Target: Knr4/Smi1-like domain-containing protein, from Gammaproteobacteria.

Target sequence: MYCFPPSGLPEISGEHSLPEDLKEFYRECGGIKFFVGTDYAMEIVSPDNLVSSNPVILPEGWEEYIPENDISNDWYIIAEAGSEQRISIGLGENRIGKCYDSFWDIHASPGECPVLALSFSELLENIFNCKGGYWFWLADDFSNLDDAYD

Starting minibinder sequence: MSLEDMLYLIVQVRYRENGKMRGATHFVPYDPDAGVTTEDILDRVRRYFAENGIELLSIKHWKPRKNPR

Predicted structure:
Amino acid sequence: MYCFPPSGLPEISGEHSLPEDLKEFYRECGGIKFFVGTDYAMEIVSPDNLVSSNPVILPEGWEEYIPENDISNDWYIIAEAGSEQRISIGLGENRIGKCYDSFWDIHASPGECPVLALSFSELLENIFNCKGGYWFWLADDFSNLDDAYD
Amino acid sequence: MSLEDMLYLIVQVRYRENGKMRGATHFVPYDPDAGVTTEDILDRVRRYFAENGIELLSIKHWKPRKNPR
């Protein structure tokens, strides 16, 4: 595990908020690399890379696919791994702090997009508990919390 | 063309099933030399939903690309 030096809080839309656990994290750490050198290496993004998920993940013209009031418009990239695997965190008033599987072909797809954690702190705990052996949400014993759109 | 070089038109839809909005992703093999356009493929997807009486809400695709899986 490698923790980057703190580099401040991310700048996000005025309509969104950072939950307290994420603020505390970024005050002490500018991102983390987990399990470097393995097939399951992951990174908690730096503040500068905490950006809206939809423009990064979805193809050009995604605005025609995603309704203006869709919950995914509140999602920001919180973690990245290989093979275009990403995890989103919700920063809107509703569902704040929930983390979602934003693998590119299931991201923001109702009925295909699971909740992976109820808070940033729970996300970190789930990553630590895997000890670099696998991505925790793909384990046979992982109980999905629900679909993002439920 | 080898399987590693196979291109796909990757199509994602939102549709309504039993009053609930749902999503699905389709990986459609795409040969640019076969005379079938990307719009032809999208029209086939639209027809599938129409023929099965399923309300298609929106459709999008990525530019043709190799399957990253």

All structures and binding outcomes here are computer predictions, not measurements.

## Design 1: G23S

Q: What verdict would you give G23S for binding the target?

A: Unfavourable; predicted binding drops sharply. Binder Gly23, in strand 2, forms a backbone-to-backbone hydrogen bond with target Pro110, whereas the serine variant cannot be placed reliably. So close an approach probably leaves no room for a side chain. The starting sequence remains the current lead.

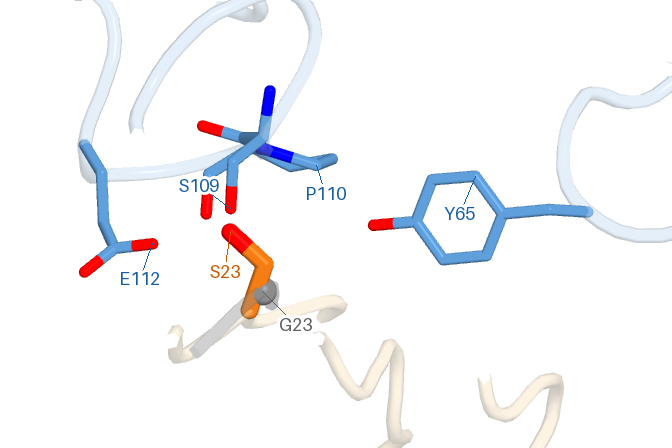
G23S overlaid on the earlier pose, with the old residue gray, the new one orange, and target Tyr65, Ser109, Pro110 and Glu112 blue. Throughout, dashed lines are the polar contacts of just the one model drawn; a bond that most other predictions lack is treated as absent in the text.

## Design 2: R22I

Q: Does R22I help or harm binding?

A: It harms predicted binding. Binder Arg22, in strand 2, only grazes target Pro110 and Gly111, yet with isoleucine no dependable binding arrangement emerges. Those slight contacts do not explain the loss.

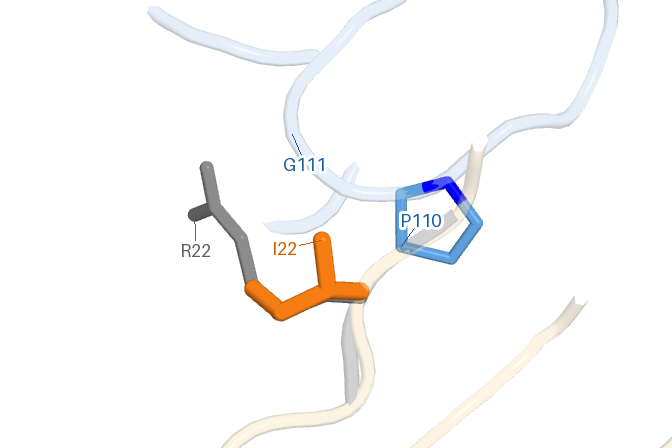
R22I overlaid on the earlier pose, beside target Pro110 and Gly111.

## Design 3: K20Q

Q: If the binder carried K20Q, would its binding get stronger?

A: No, it is predicted to weaken instead. Binder Lys20, in strand 2, lies just within reach of target Asp150; with glutamine, the binder's placement becomes uncertain. Losing a positive charge near that acidic residue may be the cost.

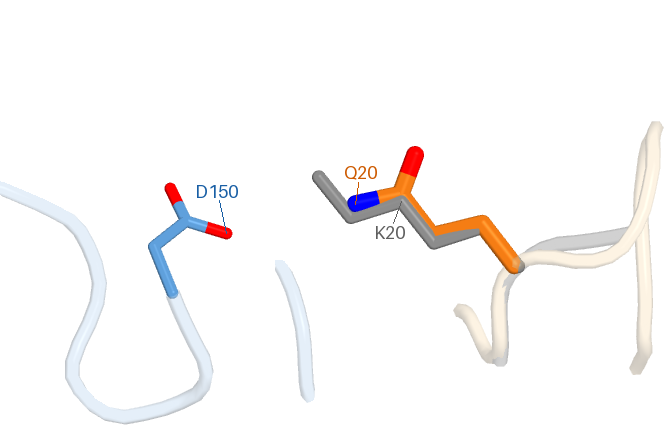
K20Q overlaid on the earlier pose, beside target Asp150.

## Design 4: K20A

Q: What verdict would you give K20A?

A: Unfavourable; modelled binding falls steeply, and no convincing complex forms. Like glutamine, alanine removes the binder's charge near target Asp150. It also gives up length and polarity, which may account for the larger loss.

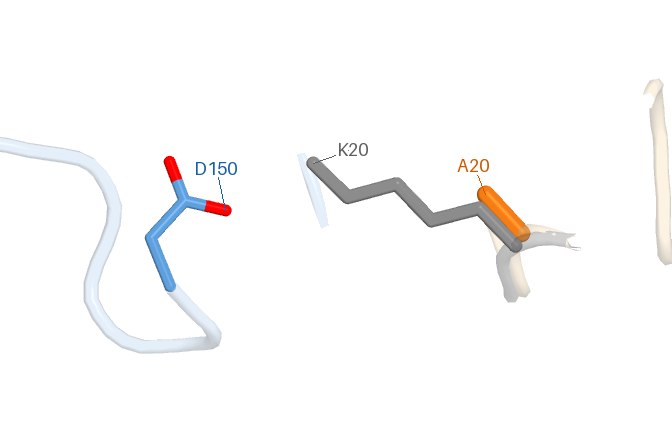
K20A superimposed on the earlier pose, with target Asp150.

## Design 5: S58W

Q: Put plainly, does S58W help or harm?

A: It greatly harms predicted binding. Binder Ser58, in strand 3, rests against target Tyr65, while the tryptophan variant finds no reliable fit. The bulky indole probably crowds a spot suited to something small.

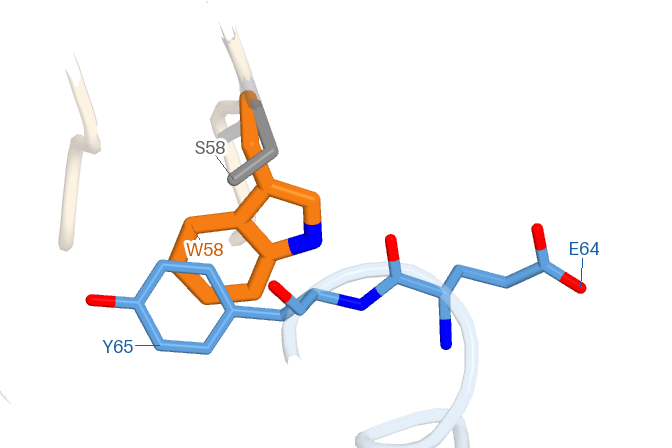
S58W overlaid on the earlier pose, beside target Glu64 and Tyr65.

## Design 6: I10V

Q: Would I10V make binding stronger?

A: Yes, it is predicted to get stronger. At binder position 10, in strand 1, both isoleucine and valine lie against target Trp104. Valine keeps this hydrophobic contact with one carbon fewer, perhaps letting the ring settle more comfortably. This design becomes the current lead.

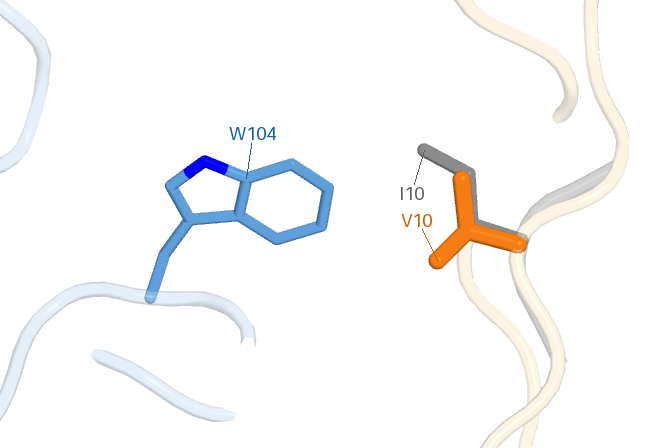
I10V beside target Trp104.

## Design 7: R22Q

Q: How would you judge R22Q for binding the target?

A: Unfavourable; computed binding falls far below the current lead's. Binder Arg22 merely brushes target Pro110, but glutamine leaves the complex poorly defined. Since both a hydrophobic and a neutral polar replacement lose ground, arginine's charge may matter, though the contacts do not show how.

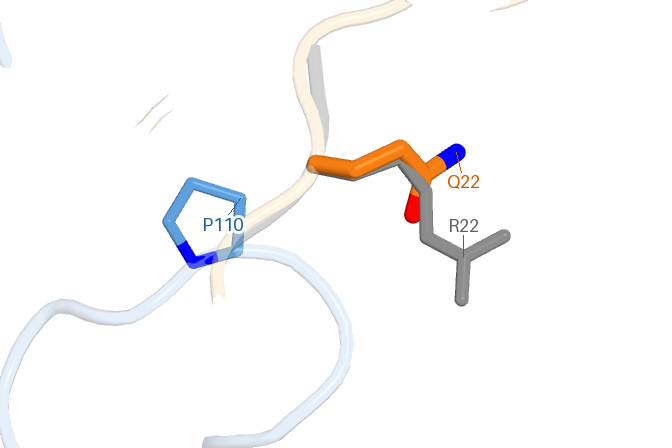
R22Q overlaid on the earlier pose, beside target Pro110.

## Design 8: W62V

Q: Is W62V a help or a harm to binding?

A: A large harm, by prediction. Trp62, in a binder loop, nestles against target Pro59 and Trp104; with valine, the binder has no trustworthy placement. Valine is probably too short to span those two rings.

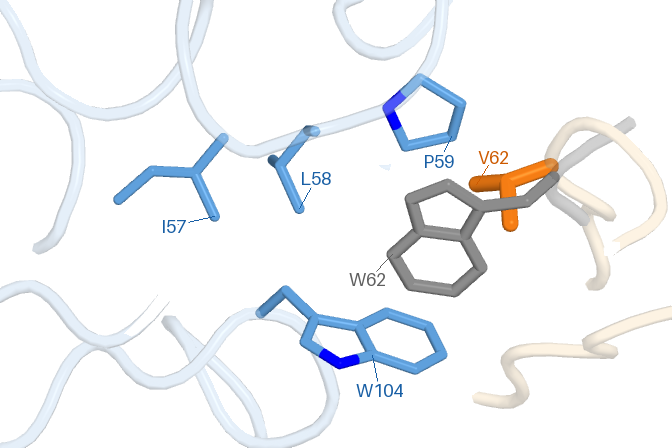
W62V overlaid on the earlier pose, with target Ile57, Leu58, Pro59 and Trp104.

## Design 9: F27H

Q: If the binder carried F27H, would it bind more strongly?

A: Yes, modelled binding strengthens. Binder Phe27, in strand 2, leans on target Trp104 and Asp105, whereas histidine hydrogen-bonds to Asp105. A polar ring likely suits that acidic neighbour better than a purely hydrophobic one. F27H joins I10V in the current lead.

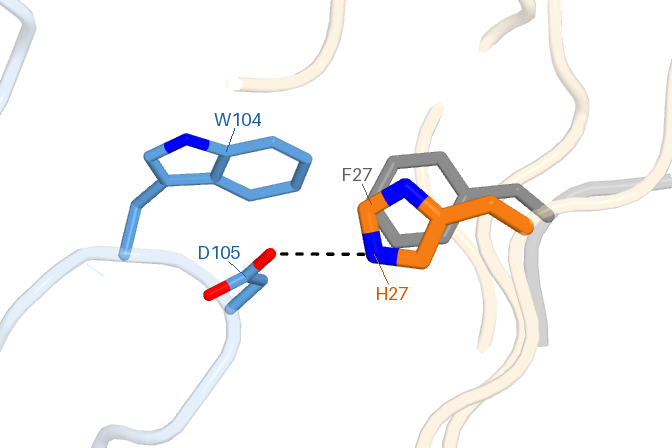
F27H beside target Trp104 and Asp105.

## Design 10: R14W

Q: What is your verdict on R14W?

A: Unfavourable; predicted binding goes down a long way. Binder Arg14, in strand 1, forms a salt bridge with target Asp70, hydrogen-bonds to Tyr149 and the Ala108 backbone, and presses against Tyr65, Pro110 and Tyr149.

Tryptophan keeps the Ala108 bond and touches target Ile66, Pro67, Asp70, Pro110 and Tyr149, but loses the salt bridge, the Tyr149 bond and the Tyr65 contact. Binder Gln12 also stops resting on target Tyr65. The lost polar pairings seem to outweigh the new packing, including that of binder Thr25 and His27 against target Asp105 and Trp104, respectively.

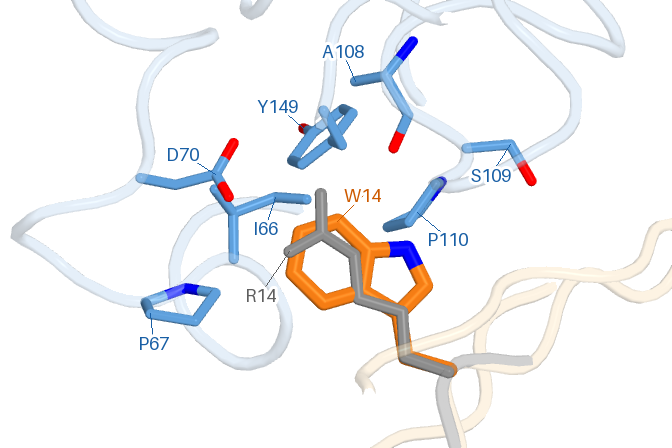
R14W among target Ile66, Pro67, Asp70, Ala108, Pro110 and Tyr149.

## Design 11: H61L

Q: Does H61L help or harm binding?

A: It harms computed binding. Binder His61, in strand 3, skims target Pro59, while leucine makes no lasting target contact. Binder Lys60 gains a hydrogen bond to the target's Glu60 backbone, and binder Trp62 meets target Leu58, so the contacts leave the decline unexplained.

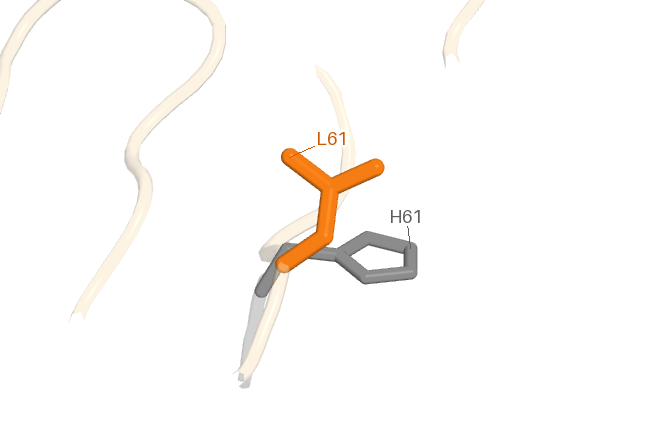
H61L, with no target residue near enough to be drawn.

## Design 12: A24T

Q: Would binding get stronger with A24T?

A: No, it is expected to stay about the same. In binder strand 2, either residue only just reaches target Ser109 and Glu112, suggesting that this side chain contributes little. A salt bridge appears between binder Lys20 and target Asp150 without a net benefit. The current lead keeps alanine.

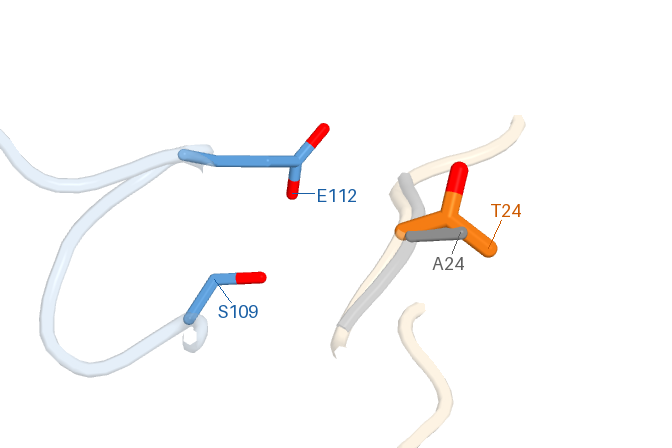
A24T beside target Ser109 and Glu112.

## Design 13: Q12G

Q: What verdict would you give Q12G?

A: Unfavourable; modelled binding drops heavily. Binder Gln12, in strand 1, lies against target Tyr65 and hydrogen-bonds to the Asp105 backbone. Glycine does neither, making only faint contact with target Trp104, and the binder shifts position. Glutamine's reach and amide probably help hold the partners in register.

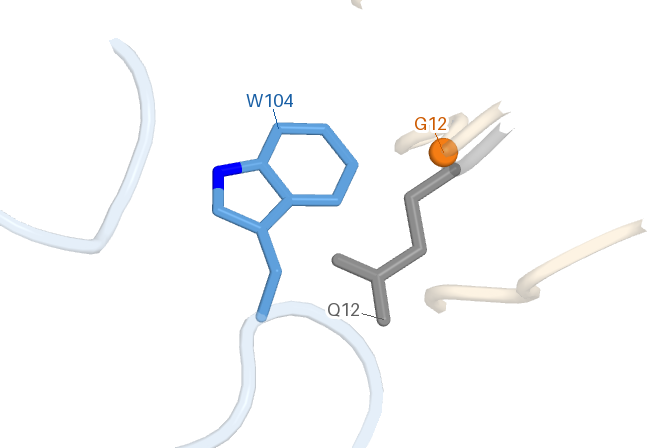
Q12G near target Trp104, with the old binder overlaid on the new pose.

## Design 14: V10A

Q: Put plainly, does V10A help or harm?

A: Neither, really; predicted binding is about level. Alanine, like valine, contacts target Trp104. Binder Gln12 and Val13 gain hydrogen bonds to target Tyr65, as does binder Ala24 to target Ser109. Meanwhile, binder Thr25 loses its bond to target Glu112, and binder Pro68 leaves target Trp104. These changes may cancel out. The current lead keeps valine.

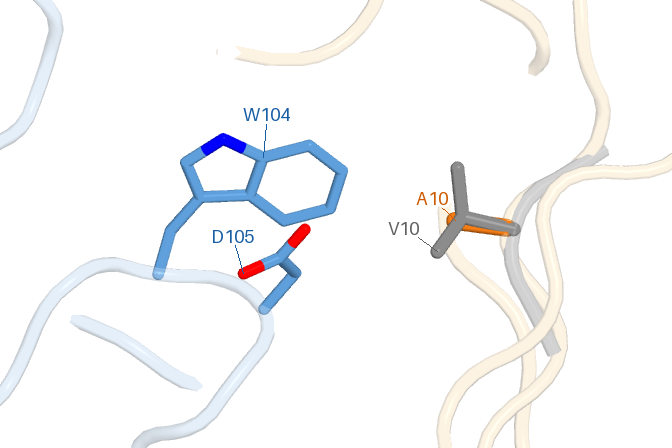
V10A beside target Trp104 and Asp105.

## Design 15: K60A

Q: If the binder carried K60A, would its binding get stronger?

A: Yes, predicted binding strengthens. Binder Lys60, in strand 3, lies along target Leu58, Pro59 and Tyr65; alanine touches only Tyr65. Binder Gln12 gains a hydrogen bond to that tyrosine and binder His27 settles against target Trp104, although binder Thr25 loses its bonds to target Glu112. Removing a long, charged side chain may let its neighbours seat better. K60A is carried into the current lead.

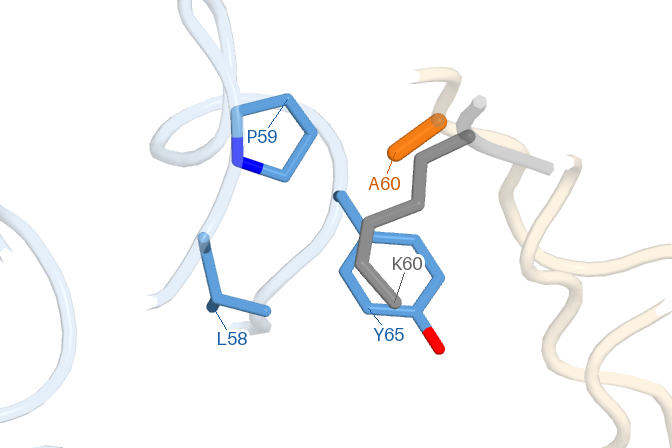
K60A beside target Leu58, Pro59 and Tyr65.

## Design 16: G23F

Q: How would you judge G23F for binding the target?

A: Unfavourable; computed binding is much weaker. Binder Gly23 hydrogen-bonds to the target's Pro110 backbone, but phenylalanine yields no credible docked arrangement. As with serine, a side chain here probably keeps the backbones apart.

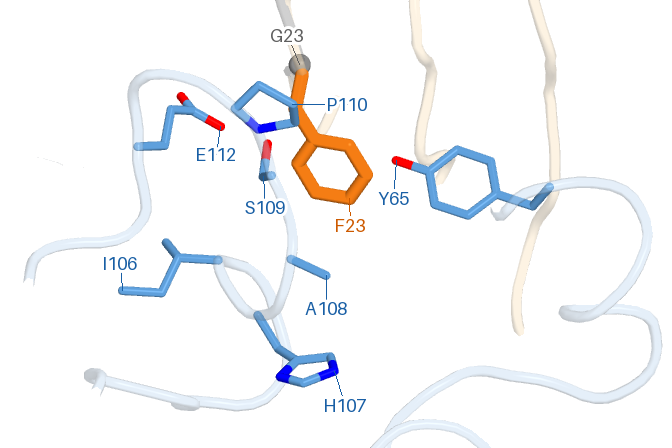
G23F overlaid on the earlier pose, among target Tyr65, Ile106, His107, Ala108, Ser109, Pro110 and Glu112.

## What the target wants

The best design in the series is I10V+F27H+K60A, with a confidently modelled interface and far better predicted binding than the start.

Its sequence: MSLEDMLYLVVQVRYRENGKMRGATHHVPYDPDAGVTTEDILDRVRRYFAENGIELLSIAHWKPRKNPR

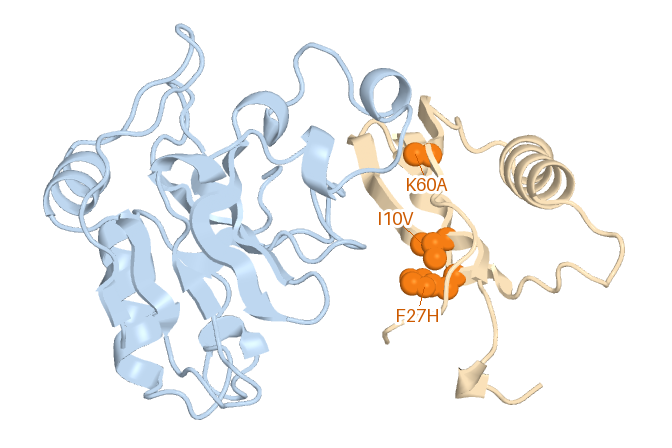
The final complex, with the target pale blue, the binder pale orange and the side chains of I10V+F27H+K60A as orange spheres.

The predictions favour a binder whose strands and adjoining loop cover target Tyr65, Trp104 and Pro110. Four binder residues appear to carry the interface: Arg14, whose charge pairs with target Asp70; Gln12, whose amide bonds to target Tyr65; Gly23, which allows a close approach to target Pro110; and Trp62, whose broad ring spans target Pro59 and Trp104.

Around them, the predictions favour modest side chains on the binder: valine or alanine at 10 against target Trp104, serine at 58 and alanine at 60 against target Tyr65, and a hydrogen-bonding histidine at 27 beside target Asp105. They also favour keeping binder Lys20 near target Asp150, along with binder Arg22 and His61 despite their sparse contacts. They disfavour adding a side chain at 23, placing tryptophan at 14 or 58, shrinking 12 or 62, and removing the positive charge at 20 or 22.